# Fitting a nanobody to a TetR/AcrR family regulator

How can a binder cover a hydrophobic surface that has charges scattered through it? This TetR/AcrR family transcriptional regulator from Alphaproteobacteria presents a largely helical site where tryptophans and alanines lie among arginines, aspartates and glutamates. Burying nonpolar groups is generally favorable, but charged groups that lose their water need new partners.

Target sequence: MDATLVAQLDIPGMRPAKQKRSRDLVAELMRAGLALLKDRDFDRLSIADLCAATNITVGSFYARFDGKEAYIRALQSGVVEEARRAMRRDYRADIAWPRGLAGFIEWIVGTSVAWNRRYEGLVRASLRQAGRDPAAWTPLRELGQERVALALPIALSLLGRPPVVGDEDAIRFAFQILSGTVNNMILINPGPFSIHDEATPRMLSRAMLKLIEG

Starting nanobody: QVQLQESGGGLVQPGGSLRLSCAASGLTVRDNTMGWFRQAPGKEREFVAMISPGFGTTDYADSVKGRFTISRDNGKNTVYLQMDSLKPEDTAVYYCAAAFGGPPNANRPEYYDSWGQGTQVTVSS

Predicted starting complex, target first:
């Protein structure tokens, strides 16, 4: 989370961070919150704990945010925008993909698992909020939809054969399986594999490839 | 908070070998694209090698293919660059870098978010 990204956020209940000092303060608050969410639920994260972790006063927090709800929305928006920039940089037709479709799918799964490990606490908080208010998932849902839109033409071009009826649906559903499985691992962790197992990227990649290729 | 610490540089004769290490903290090497770059005096920083998150797909600059090998040890949170058959042209400061994301052939510095301080490799007779 960097200060230039922070300057671009427009969140209800967040004051614009136009000066370097306020951008740096908000960026530090966001980094600290993401770190604390690895170890605790959002409902148990107090503004006092966040301020203690950063040496930022409670008064300075409220100078930037109306409360915790505006703060979590700013976290979500910042993480989503960061991911969107990376997707647009990386999901390009002019990039050579070693090992074709298999290499592309393995990269998608590897980076998806890594991203969800990195932001596990925020993703869990967002999933729990979505249980109370489905609109809380909208930024993450749209990010996932954008990923599929970018990935679909690339995956089709890497089939090694002319596309046939059903290929688009198979590719779309493969992404739904990936996202659904990872979300379930984060929210409930039912087993036998977890998001932290070394085998998880390999198993997910294999499942997606079999679905796409038949 | 993120720290990348290179070690293993030094002076070596042409044809010799060195192994560079990059110990990481504040990030997990298995979840990041890890790369090695080098910068010779008066030149721009150039790509040497990278290893992708998860599966560990590798890519190399043409000038080092077959001589250099990137690897990682997830348990030690460390990335290595084995450099064999060293040439005077390999003389440079070598930097470890980390990126969250990036395609399997992320050979541009702008893909990388975190950088080490560098370690000097000198190849001379």
């Amino acid at each position: 989370m960097d200060a230039t990204l922070v300057a671009q956020l427009d969140i209800p209940g967040m004051r614009p961070a136009k000066q370097k000092r306020s951008r740096d303060l908000v960026a530090e608050l966001m980094r600290a919150g993401l770190a604390l969410l690895k170890d605790r639920d959002f409902d148990r994260l107090s503004i006092a704990d966040l301020c203690a972790a950063t040496n930022i006063t409670v008064g300075s927090f409220y100078a930037r945010f109306d409360g915790k709800e505006a703060y979590i929305r700013a976290l979500q928006s910042g993480v989503v925008e960061e991911a969107r920039r990376a997707m647009r940089r990386d999901y390009r037709a002019d990039i050579a993909w070693p090992r074709g479709l298999a290499g592309f799918i393995e990269w998608i799964v590897g980076t998806s698992v890594a991203w969800n490990r990195r932001y596990e606490g925020l993703v869990r908080a967002s999933l729990r909020q979505a249980g109370r208010d489905p609109a809380a998932w909208t930024p993450l849902r749209e990010l996932g939809q954008e990923r599929v839109a970018l990935a679909l033409p690339i995956a089709l071009s890497l089939l090694g054969r002319p596309p046939v009826v059903g290929d688009e649906d198979a590719i779309r559903f493969a992404f739904q399986i990936l996202s659904g499985t990872v979300n379930n691992m984060i929210l409930i962790n039912p087993g036998p594999f977890s998001i932290h197992d070394e085998a998880t990227p390999r198993m997910l990649s294999r499942a997606m490839l079999k679905l796409i290729e038949g | 908070q993120v720290q990348l610490q290179e070690s293993g540089g030094g002076l070596v004769q042409p044809g010799g070998s060195l192994r560079l290490s990059c110990a990481a903290s504040g990030l997990t090497v298995r979840d990041n694209t890890m790369g090695w770059f080098r910068q010779a005096p008066g030149k721009e920083r150039e790509f040497v090698a990278m290893i992708s998150p998860g599966f560990g797909t590798t890519d190399y600059a043409d000038s080092v293919k077959g001589r250099f090998t990137i690897s990682r040890d997830n348990g030690k949170n460390t990335v290595y660059l084995q450099m064999d058959s060293l040439k005077p042209e390999d003389t440079a400061v070598y930097y470890c870098a980390a990126a969250f994301g990036g395609p399997p052939n992320a050979n541009r510095p702008e893909y990388y978010d975190s950088w080490g301080q560098g370690t000097q490799v000198t190849v001379s007779s």

Residues are numbered sequentially along each chain, with no antibody numbering scheme. Every structure and outcome here comes from computation, and none from an experiment. Each trial makes one replacement in the baseline, the best design so far.

## CDR3 and CDR1 against the target

What happens when the binder's CDR3 takes Pro104Phe?

Little change is expected, and the baseline stays. Proline rests against target Trp97, Pro98 and Trp107. Phenylalanine keeps these neighbors and adds target Ile95, while binder Tyr111 loses touch with target Arg89. The position seems to accept a larger nonpolar ring without profiting from it.

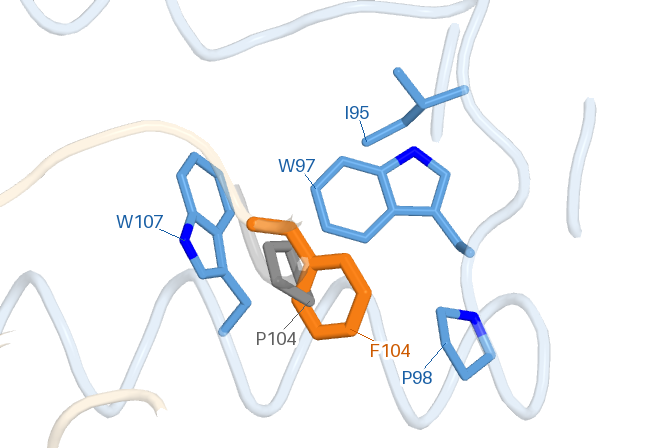
Pro104Phe beside target Ile95, Trp97, Pro98 and Trp107, with the old side chain gray, the new one orange and target residues blue. Each close-up shows one of several predicted models, with close polar atoms joined by dashes; the description keeps to bonds found in a majority of the models.

How does the binder fare with Asp31Tyr in CDR1?

This replacement is expected to hurt badly. Aspartate touches target Ala114 and forms a salt bridge with target Arg117, whereas the tyrosine variant cannot be placed reliably on the target. Lost charge or added bulk could be responsible, but there are no trustworthy new contacts to judge from.

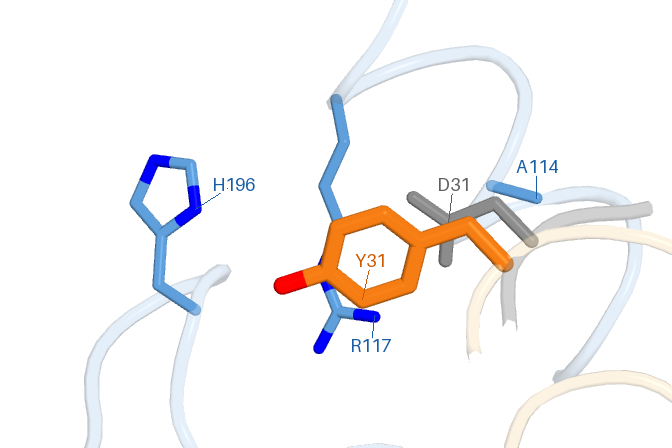
Asp31Tyr with target Ala114, Arg117 and His196.

What does Pro104Lys do in the binder's CDR3?

It is expected to hurt severely. Proline's contacts with target Trp97, Pro98 and Trp107 give way to an uncertain model of the complex. Since phenylalanine is tolerated here, a reasonable inference is that this nonpolar patch suits rings better than a flexible, charged chain.

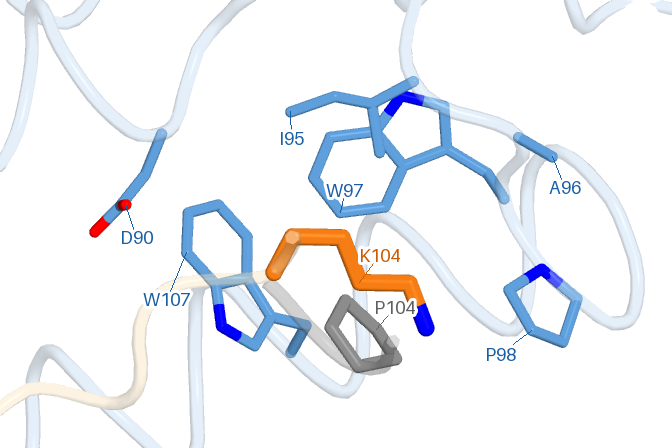
Pro104Lys, laid onto the earlier design's pose, near target Asp90, Ile95, Trp97, Pro98 and Trp107.

What follows from Tyr111Glu, farther along the binder's CDR3?

Glutamate is expected to help, and this variant becomes the baseline. Tyrosine lies against target Arg89, but glutamate makes no lasting contact with the target, so the contacts do not explain the gain. A negative charge might suit the arginines in this region, although no salt bridge appears.

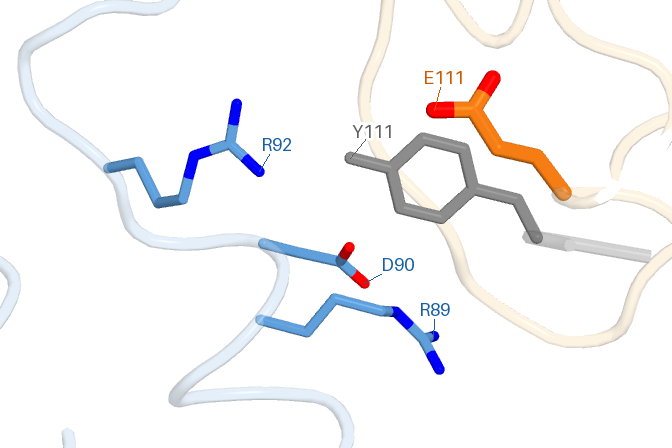
Tyr111Glu with target Arg89, Asp90 and Arg92.

How does Arg30Thr in CDR1 affect the binder?

It is expected to make little difference, so arginine stays. The arginine touches target Arg117, bringing like charges together, and hydrogen-bonds to the backbone of target His196. Threonine has no steady partner. Elsewhere, binder Asn74 meets target Glu198 and binder Phe55 leaves target Pro201. Relief from repulsion may roughly offset the lost contacts.

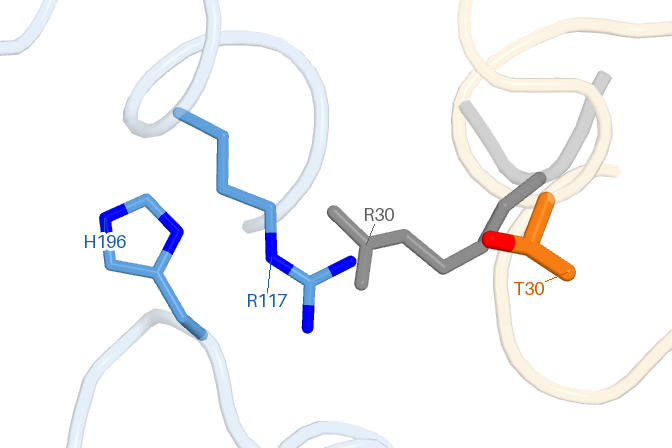
Arg30Thr with target Arg117 and His196.

## The CDR3 glycines

What is the effect of Gly102Trp in the binder?

Tryptophan here is expected to hurt greatly. Glycine makes backbone hydrogen bonds with target Asp90 and Trp107. Tryptophan keeps the latter and presses against target Glu106, Trp107 and Gly110. However, binder Asp31 and Phe100 both lose target Ala114, Phe100 also loses target Trp115, and binder Glu111 approaches the like charge of target Asp90. The large ring appears to gain its contacts by displacing other parts of the binder.

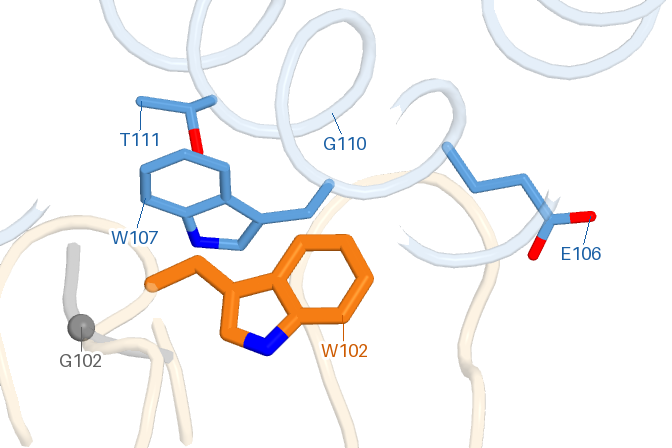
Gly102Trp, with the old binder laid onto the new pose, beside target Glu106, Trp107, Gly110 and Thr111.

What about Gly101Leu, at the neighboring binder position?

This one is expected to help greatly, and it joins Glu111 in the baseline. Glycine has no steady contact, while leucine lies against target Glu82, Ala86 and Trp115 and makes a backbone hydrogen bond with target Arg89.

The surrounding loop adjusts. Binder Phe100, Pro103 and Pro104 gain target Tyr119, Arg89 and Asp90, respectively, while binder Gly102 loses its backbone hydrogen bonds and Pro104 leaves target Pro98. Covering the nonpolar surface beside target Trp115 probably outweighs those losses.

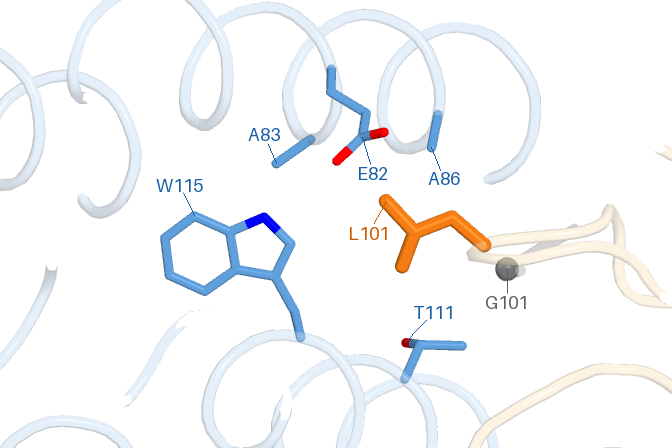
Gly101Leu with target Glu82, Ala83, Ala86, Thr111 and Trp115.

## The helical face around target Ala114 and Trp115

How does the binder respond to Asp31Ser in CDR1?

The replacement is expected to hurt sharply. Serine still touches target Ala114 but cannot form aspartate's salt bridge with target Arg117. Binder Arg30 also loses a salt bridge to target Glu198, and binder Phe55 parts from target Pro201 and Ser205. Small serine and large tyrosine both fare poorly, which suggests that the negative charge is what matters.

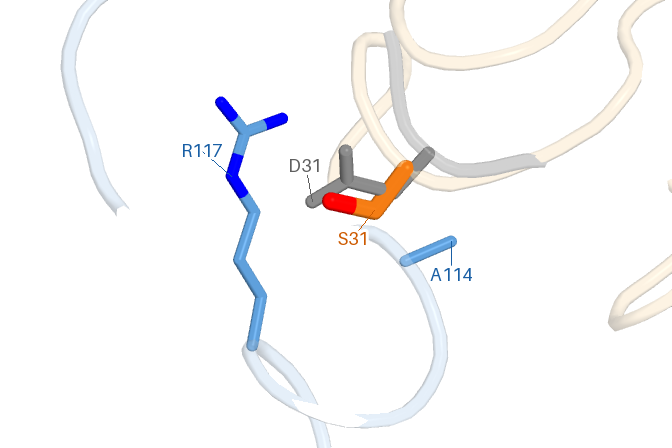
Asp31Ser with target Ala114 and Arg117.

What comes of Leu101Val in the binder's CDR3?

Valine is expected to hurt a great deal. It touches only target Thr111, giving up leucine's contacts with target Glu82, Ala86 and Trp115 and the backbone bond to Arg89. Shorter and branched nearer the backbone, valine probably cannot reach the surface that leucine covers.

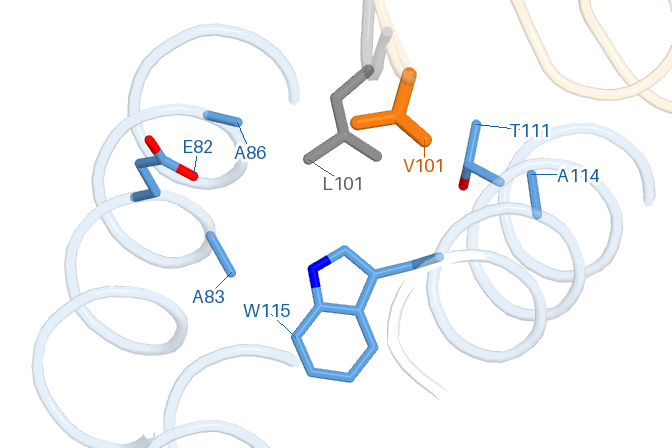
Leu101Val with target Glu82, Ala86, Thr111 and Trp115.

How does Phe100Met, next door in CDR3, affect the binder?

It is expected to hurt substantially. Phenylalanine spans target Glu82, Ala114, Trp115, Arg118 and Tyr119, of which methionine retains only Arg118 and Tyr119. Binder Leu101 also loses target Glu82, and binder Arg108 comes near the like charge of target Arg92. A flexible chain seems a poor substitute for a broad, flat ring.

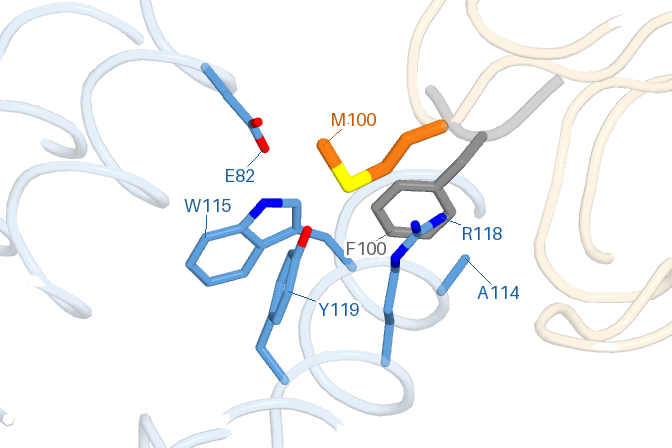
Phe100Met with target Glu82, Ala114, Trp115, Arg118 and Tyr119.

What does Phe100Leu do at the same binder position?

Leucine is also expected to hurt badly. Like methionine, it keeps target Arg118 and Tyr119 but loses Glu82, Ala114 and Trp115, and binder Leu101 again leaves target Glu82. The shared pattern suggests that hydrophobicity alone is insufficient and that the aromatic ring's shape matters.

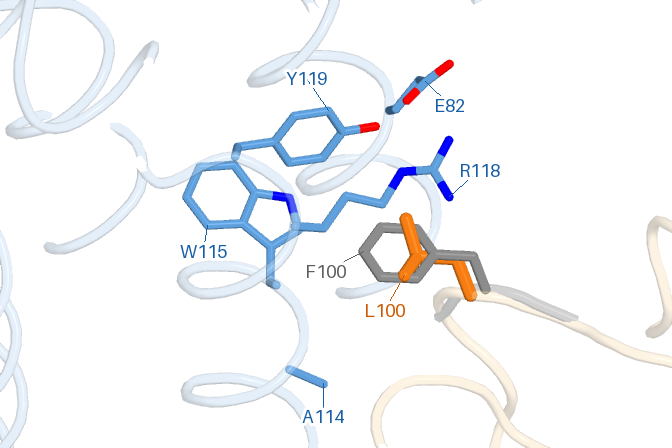
Phe100Leu with target Glu82, Ala114, Trp115, Arg118 and Tyr119.

How does Leu101Phe in the binder's CDR3 compare with the baseline?

It is expected to hurt, though less than valine. The ring keeps leucine's contacts with target Glu82, Ala86 and Trp115 and adds Ala83, but the backbone bond to target Arg89 disappears. Binder Phe100 loses target Tyr119, and the neighboring prolines shift their contacts. Phenylalanine apparently has the reach, but its bulk may unsettle the loop.

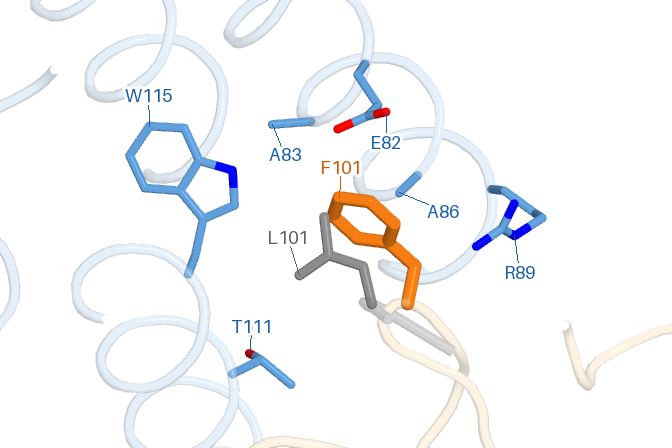
Leu101Phe with target Glu82, Ala83, Ala86, Arg89 and Trp115.

## CDR3 beside target Arg89 and Asp90

What happens with Gly102Glu in the binder?

Glutamate here is expected to hurt severely. In this baseline, glycine only grazes target Arg89, Asp90 and Trp107. Glutamate forms a salt bridge with Arg89 but also sits near the negative Asp90, and binder Leu101 loses target Glu82 and Ala86. Repulsion may contribute, and together with the tryptophan trial, the result suggests that the loop needs glycine's small size or backbone freedom.

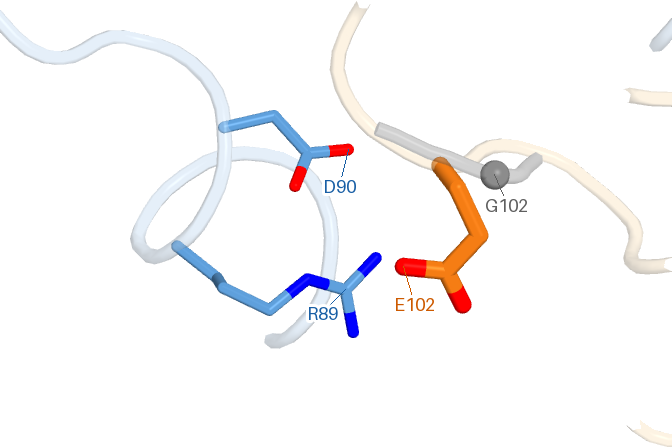
Gly102Glu with target Arg89 and Asp90.

Where does Pro103Ile leave the binder?

The change is expected to hurt greatly. Proline leans on target Arg89, whereas isoleucine meets target Asp90 and Ile95. New contacts form elsewhere, including a backbone hydrogen bond from binder Gly102 to target Trp107, but binder Leu101 loses target Glu82 and binder Pro104 loses target Asp90. Proline's rigidity may hold the loop in a shape that suits its neighbors.

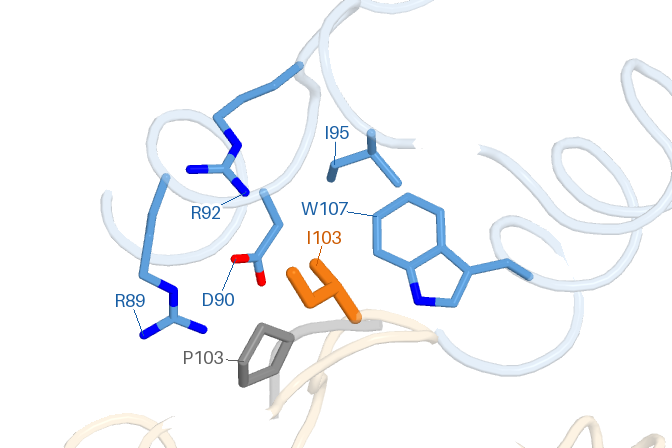
Pro103Ile with target Arg89, Asp90, Arg92, Ile95 and Trp107.

## The CDR2 side of the interface

What is the effect of Gly54Asn in the binder's CDR2?

Asparagine is expected to help, and it enters the baseline. Where glycine has no steady partner, asparagine touches target Gly110 and Pro201 and hydrogen-bonds to target Arg117 and the Gly110 backbone. Binder Phe55 also gains target Val109 and Gly110. An amide can both donate and accept hydrogen bonds, which probably suits a spot between a helix backbone and an arginine.

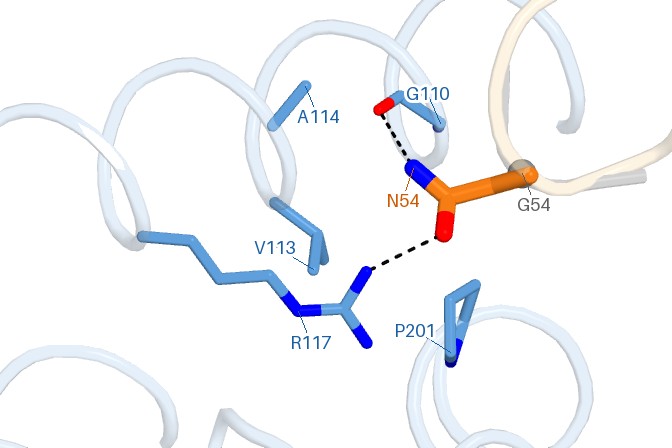
Gly54Asn with target Gly110, Val113, Ala114, Arg117 and Pro201.

## The whole interface

The best design overall carries Gly54Asn, Gly101Leu and Tyr111Glu. Its interface is modelled with confidence, and it is predicted to bind far better than the starting nanobody.

Final sequence: QVQLQESGGGLVQPGGSLRLSCAASGLTVRDNTMGWFRQAPGKEREFVAMISPNFGTTDYADSVKGRFTISRDNGKNTVYLQMDSLKPEDTAVYYCAAAFLGPPNANRPEEYDSWGQGTQVTVSS

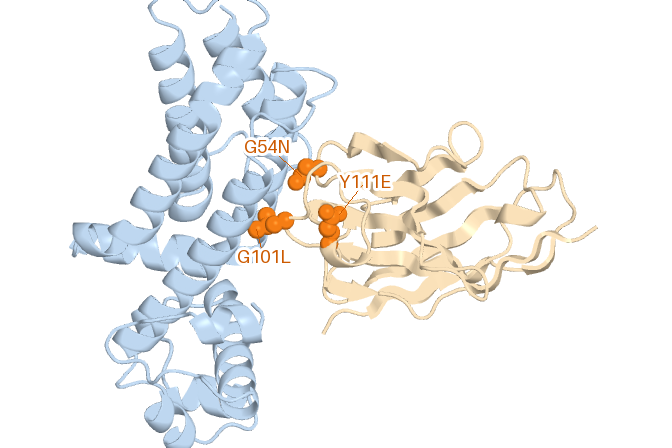
The final complex, with the target pale blue, the binder pale orange and side chains that differ from the start shown as orange spheres.

The predictions favor a binder whose CDR3 covers the surface around target Trp115 with closely fitted nonpolar side chains: an aromatic ring at position 100 and leucine at 101. Along the same loop, they favor glycine at 102, proline at 103 and a nonpolar ring at 104, facing target Trp97 and Trp107. Glutamate is preferred to tyrosine at binder position 111, for reasons the contacts leave open.

Around target Arg117, the predictions favor polar partners, namely a negative charge at binder position 31 and a hydrogen-bonding amide at 54. Binder Phe55 makes broad contact nearby, although no trial tests it, and position 30 accepts either arginine or threonine.

The binder changes to avoid are removing the charge at 31, trading the ring at 100 for a nonaromatic chain, shortening or enlarging Leu101, crowding 102, replacing the proline at 103 with isoleucine and putting lysine at 104. In these models, a new contact, even a salt bridge, is a poor bargain when it draws binder Phe100 or Leu101 away from the target's helices.